A tyrosine, the only aromatic residue at the site, sits on a strand of the target, a lipocalin family protein from Rhodobacterales. The binding partner is a 92-residue minibinder. Every structure and binding outcome here comes from computational prediction, with nothing measured in an assay.

Target sequence: MGATTRFDAERFAGQWQVVARMGAPEDESARLGEAFVFGKPGAGWTVTQTRVSCNGDECSQYQADRPVRQVAPGRIDVDGAMWWVLWVDDGFRTAAIGTPDGSFGWIMDRKGPQGIGADRLAAAKEIMDWAGYDLTRLQTVQGLLESVQ

Starting binder: MKGLSKKQQQAIVDKAMELVREQAAEPGDSQGSSLFTFSPDSSLVITVIKRDGELILILNYKDGNETSILTSRGVDAEKAKDRAQRFIKANQ

The predicted pose of the binder on its target:
Amino acid sequence: MGATTRFDAERFAGQWQVVARMGAPEDESARLGEAFVFGKPGAGWTVTQTRVSCNGDECSQYQADRPVRQVAPGRIDVDGAMWWVLWVDDGFRTAAIGTPDGSFGWIMDRKGPQGIGADRLAAAKEIMDWAGYDLTRLQTVQGLLESVQ
Amino acid sequence: MKGLSKKQQQAIVDKAMELVREQAAEPGDSQGSSLFTFSPDSSLVITVIKRDGELILILNYKDGNETSILTSRGVDAEKAKDRAQRFIKANQ
């Protein structure tokens, strides 16, 4: 069982910025920002995913509103994909997310890559490692400036 | 851009190049846009802006609850072709 029993959908609402994810490129010339904005739980519960990537004079932005349904504590169905909230801290500031098969996962934080801090990031990484996710595939993202949409 | 024919894909690429050429020929700042509608919930807006002599290509694709936007600066017609082709492929 990988998902936390302390999940609270009301407290999960708001913006979370990805600070590390599996499959992130290591190219230092590319900048990536990704955020998930969870709405309030209930009928029509959604998360808005925004991803921005810039490399030189080219930027791409992707945004999608995805339906969310809680299947069990810490297990949410996001647009047909199962997300396990592996861990969230007591203040609902930092979270570790993984897919049930271990193939994908990420760490997200309210203050983003520049604000999370080394100790908190390390703690989240240890949670993912203990849960069986391959940390060699987990790479930090540099984040984008406050223009993430 | 699911289900687009090769003819439709080529029309998008050609329009991007055409818009770049049209704005490049303008003596000052300018912009032009073209809209492709694929269904009630799916469309592409191509915009080319000329500002201070720089051409900027913007590809704005909406498909239901998803939006994808590419912004590319310093384009000419050949770069616009490349960017449009890659954008179409990325959104299939």

That tyrosine is Y62, within the target's D57 to D65 stretch. The binder's fourth strand runs alongside it, pairing backbone to backbone, while the binder's second helix offers basic side chains to the target's D57 and E58. Substitutions are always in the binder, and each mutant is built on and compared with the template, the best design so far.

Give me a call on E66Y+L70Y: keep, cut, or indifferent?

Prediction: Cut; binding worsens greatly. In the template's fourth strand, E66 hydrogen-bonds to the target's Y62 and rests against Y62 and A64, while L70 leans on its E58. The mutant cannot be placed reliably on the target. Aromatic rings may crowd the paired strands, but neither substitution can be singled out.

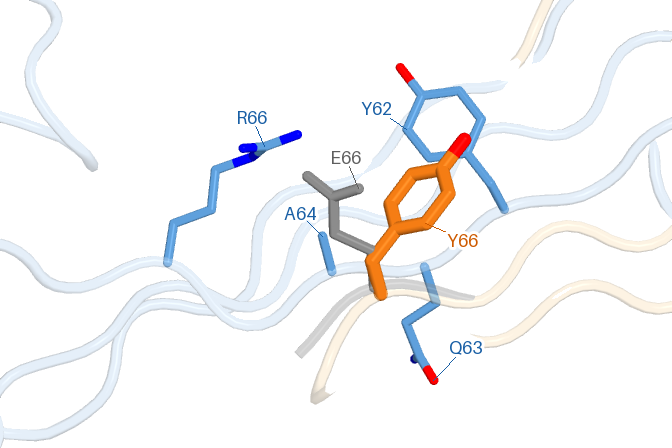
E66Y beside the target's Y62, Q63, A64 and R66, with the old side chain gray, the new one orange and target residues blue. Here and below, any dashes link polar atoms that lie close in one sampled model; the text counts only contacts that most of the models share.

Would one anticipate E66T+G74H to bind less well than the template?

Prediction: No; one would anticipate better binding, and this mutant becomes the template. T66 gives up the hydrogen bond but still nestles against the target's Y62 and A64. In the loop after the fourth strand, where glycine made no lasting contact, H74 touches and hydrogen-bonds to the target's D57. The binder's R73 also settles against D57, though its R86 loses a salt bridge to E58. Threonine's preference for strands and histidine's new contact could both contribute.

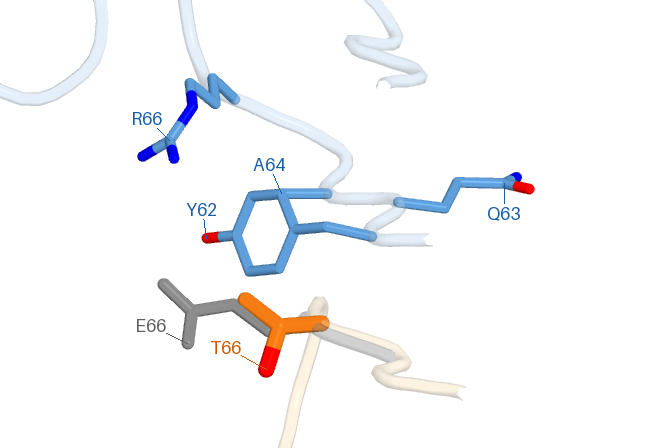
E66T with the target's Y62, Q63, A64 and R66.

Would I69Y hurt the binder's grip?

Prediction: Yes, it would weaken binding greatly. I69 pairs through its backbone with the target's Q61, and with tyrosine there, no dependable complex emerges. Tyrosine has the same backbone groups, so its larger side chain probably fits this part of the strand poorly.

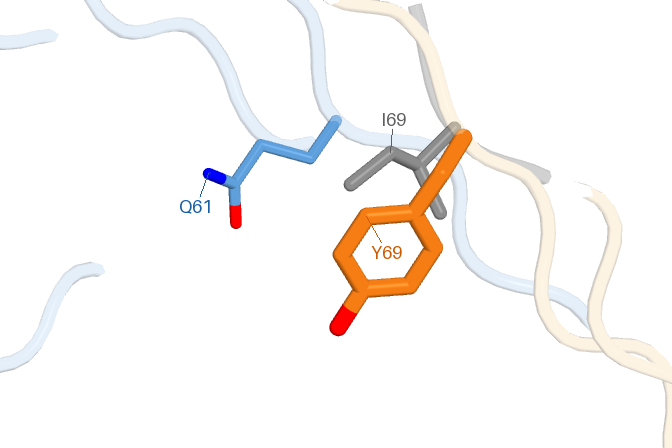
I69Y with the target's Q61.

Suppose T71N+R73Y+R83K were introduced. What would happen to binding?

Prediction: It would probably weaken a great deal. The template's T71 and R73 pair with the target's backbone at C59 and D57, and R83, on the second helix, forms a salt bridge with E58. The mutant's position is uncertain. Asparagine is a poor strand former and tyrosine removes a positive charge beside an acid, so either could be responsible.

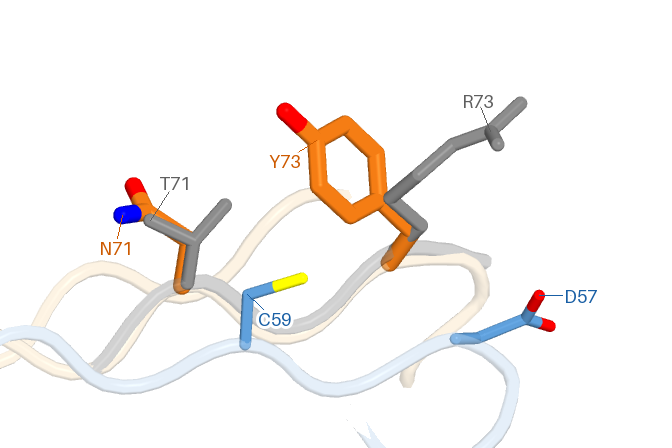
T71N and R73Y with the target's D57 and C59.

Your call on T67V+I69Y: keep, cut, or indifferent?

Prediction: Cut; binding is much worse. The template's T67 and I69 pair with the backbone of the target's Q63 and Q61, but the mutant finds no convincing placement. I69Y already does this alone, so little can be learned about valine.

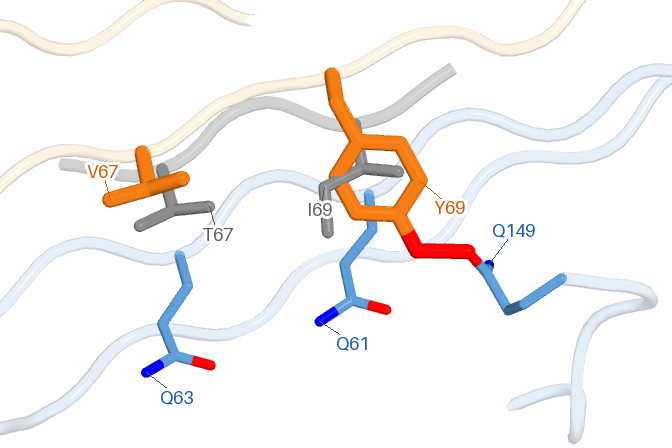
I69Y and T67V with the target's Q61, Q63 and Q149.

Would one anticipate weaker binding from L70Q+K79Y?

Prediction: Yes, far weaker binding is anticipated. L70 only grazes the target's E58, C59 and S60, while K79, on the second helix, forms a salt bridge with its D57. The model cannot dock the mutant with confidence. Tyrosine cannot supply lysine's charge, though losing the leucine may matter too.

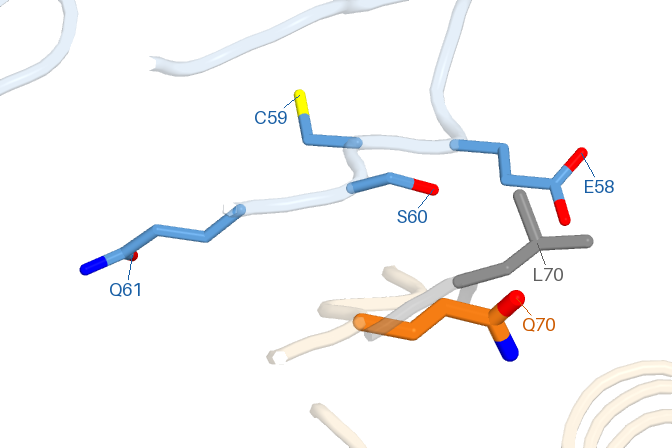
L70Q with the target's E58, C59, S60 and Q61.

Would T66N loosen the binder's hold?

Prediction: Yes, it would weaken binding sharply. T66 lies against the target's Y62 and A64, whereas N66 keeps only A64. Next door, the binder's N65 loses its backbone pairing with the target's D65. Asparagine may support the strand less well than threonine, letting this end fray.

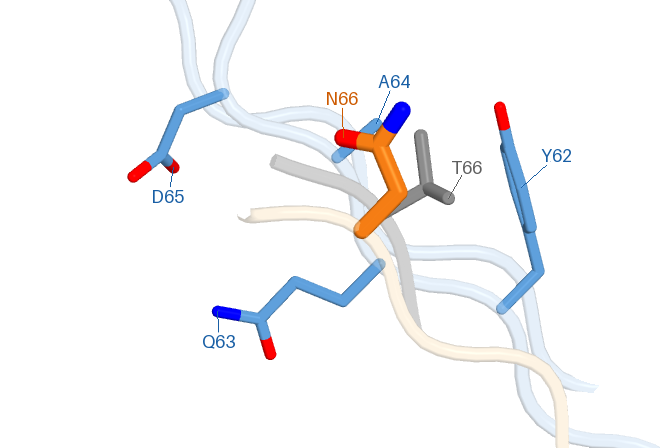
T66N with the target's Y62, Q63, A64 and D65.

Suppose S68N were introduced. How would binding respond?

Prediction: It would likely improve, and S68N joins the template. Serine and asparagine alike merely brush the target's Q61 and Y62, but the binder's neighboring I69 now packs against Q61. The benefit may be an indirect adjustment of the strand, since N68's own contacts do not explain it.

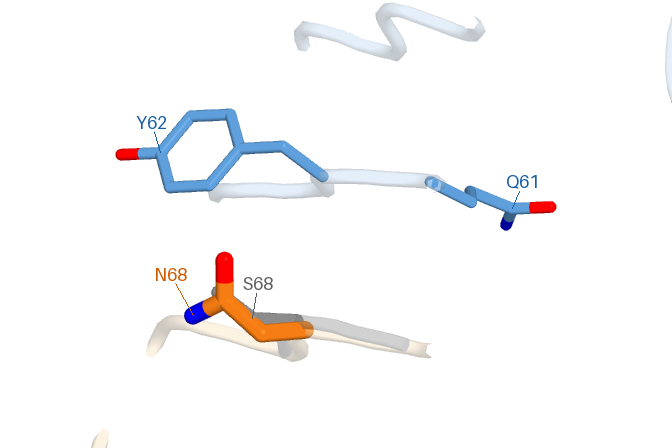
S68N with the target's Q61 and Y62.

Give me a call on T71R+R83K+R86Y: keep, cut, or indifferent?

Prediction: Keep; binding improves, and all three enter the template. R71 preserves the backbone pairing with the target's C59 and adds packing against C59 and V148, a loop residue near the target's C-terminus. K83 retains the salt bridge to E58, and helix position 86 has no stable target contact before or after. Arginine's long hydrocarbon stem is a plausible source of the gain, though it is not tested alone.

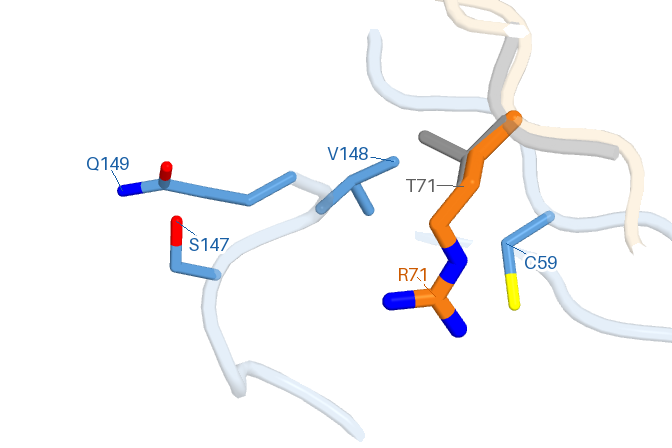
T71R with the target's C59, S147, V148 and Q149.

Would one anticipate I58N to bind less well than the template?

Prediction: Yes, much weaker binding is anticipated. The binder's I58, on its third strand, rests against the target's Q149; asparagine only skims V148 and Q149. The binder's H74 also loses its packing against D57, and K79 its salt bridge to that residue. A nonpolar side chain here may steady the wider interface.

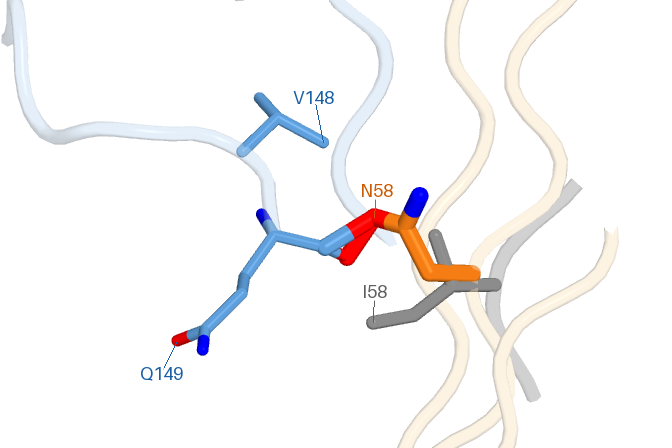
I58N with the target's V148 and Q149.

Would L70K+Y86R hurt the binder's grip?

Prediction: Yes, it would weaken binding greatly. K70 presses against the target's E58, which leucine only grazed, while R86, like the tyrosine, makes no lasting contact. The binder's K79 loses the salt bridges it now has with both D57 and E58, and T66 slips off A64. The new lysine may be displacing K79.

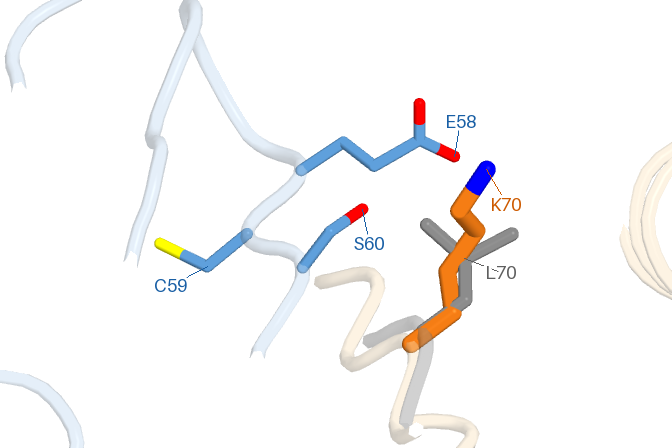
L70K with the target's E58, C59 and S60.

Suppose H74P were introduced. What would become of binding?

Prediction: It would probably fall steeply. H74 touches and hydrogen-bonds to the target's D57, and the proline mutant has no trustworthy binding position. Proline cannot donate a hydrogen bond and may also bend the loop unfavorably.

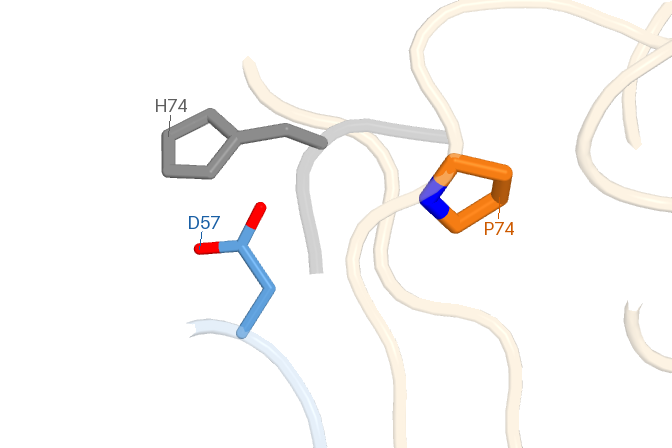
H74P laid onto the template's pose, with the target's D57.

Your call on I58S: keep, cut, or indifferent?

Prediction: Cut; binding worsens greatly. Serine replaces the isoleucine that meets the target's Q149, and no reliable complex results. As with asparagine, a smaller polar residue seems unable to provide the packing needed, whether against the target or within the binder.

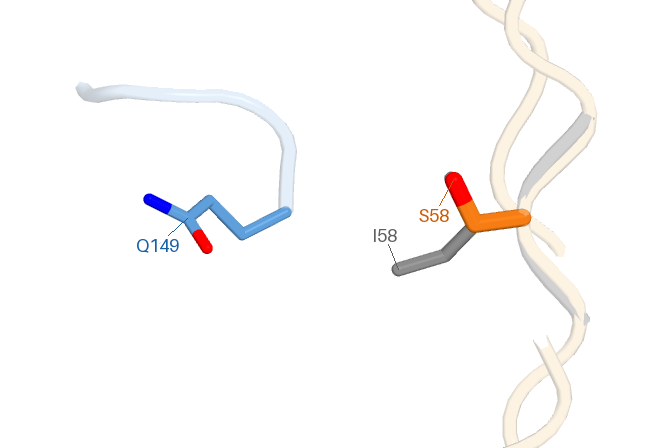
I58S laid onto the template's pose, with the target's Q149.

Would one anticipate T67S+L70K to trail the template?

Prediction: Yes, far weaker binding is anticipated. S67 keeps threonine's backbone pairing with the target's Q63. K70 goes beyond leucine's light touch to lie against the target's E58 and form a salt bridge, but K79 again loses both acidic partners. The repetition points toward L70K without clearing T67S.

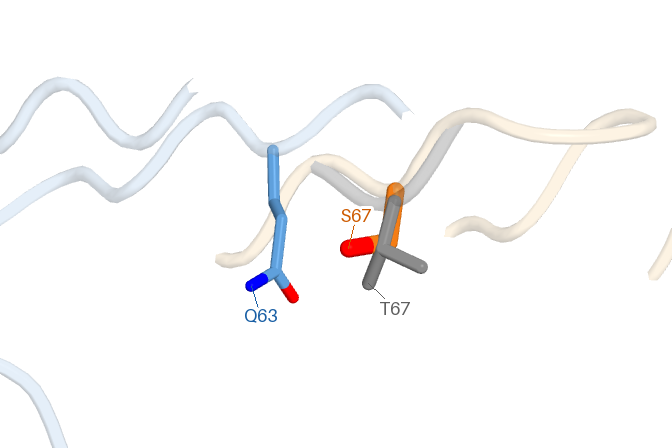
T67S with the target's Q63.

Would N65Q+R73E loosen the binder's hold?

Prediction: Yes, it would weaken binding severely. The template's loop residue N65 hydrogen-bonds to the backbone of the target's D65, and R73 pairs with and lies against its D57. The mutant's placement is unresolved. Glutamate beside D57 probably brings repulsion, though the longer glutamine could also upset the other end.

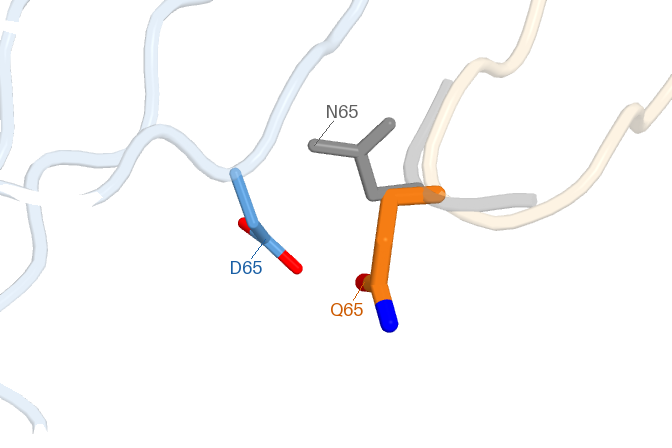
N65Q laid onto the template's pose, with the target's D65.

Suppose L70K+R73K were introduced. What would happen to binding?

Prediction: It would probably weaken, though less drastically than in the other L70K mutants. K73 preserves arginine's contacts with the target's D57, and K70 gains a salt bridge to E58. Yet K79 loses its bridges to both, and H74 no longer packs against D57. The new ion pair apparently fails to repay those losses.

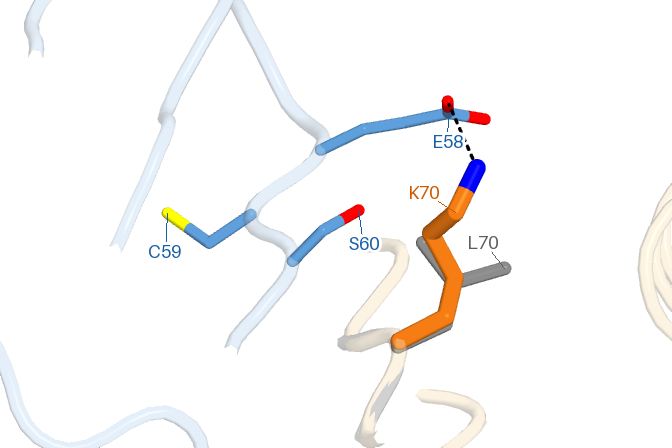
L70K with the target's E58, C59 and S60.

Give me a call on L70E: keep, cut, or indifferent?

Prediction: Cut; binding is far worse. Leucine makes only glancing contact with the target's E58, C59 and S60, yet the glutamate mutant cannot be docked convincingly. Repulsion from E58 is plausible. Since mutants with tyrosine, glutamine or lysine here also lose, leucine may additionally support the binder's own fold.

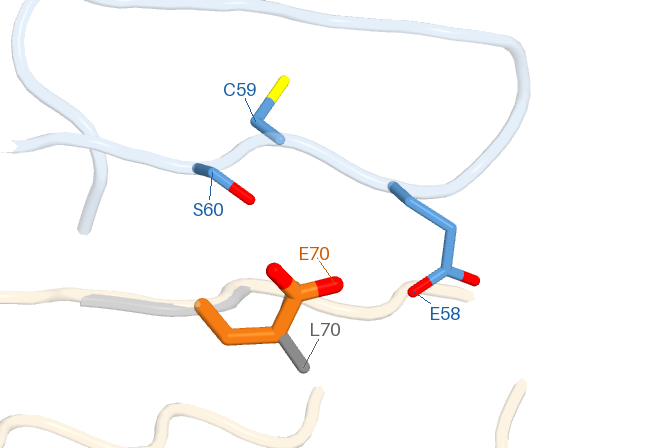
L70E laid onto the template's pose, with the target's E58, C59 and S60.

The best design overall carries E66T+S68N+T71R+G74H+R83K+R86Y. It is predicted to bind far better than the starting binder, with a confidently modelled interface.

Final binder: MKGLSKKQQQAIVDKAMELVREQAAEPGDSQGSSLFTFSPDSSLVITVIKRDGELILILNYKDGNTTNILRSRHVDAEKAKDKAQYFIKANQ

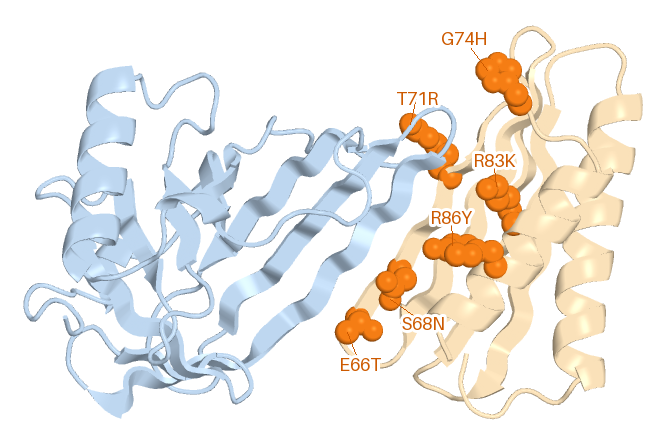
The whole final complex, with the target pale blue, the binder pale orange and side chains that differ from the start as orange spheres.

The predictions favor a binder whose N65, T67, I69, R71 and R73 pair with the target's backbone at D65, Q63, Q61, C59 and D57. Along that strand, they favor compact threonine at 66 against the target's Y62 and A64, asparagine at 68, isoleucine at 69 and leucine at 70. The binder's nonpolar I58 meets the target's Q149, while I69 and the long R71 reach V148.

The target's acidic D57 and E58 appear best served by hydrogen-bond donors and positive charges: the binder's R73 and H74 at D57, S72 and K83 at E58, and K79 bridging both. Some of these preferences rest on substitutions made together. The predictions argue against small polar residues at binder position 58, asparagine at 66, tyrosine at 69, proline at 74 and charge at 70, where even a new salt bridge comes with the loss of existing ones.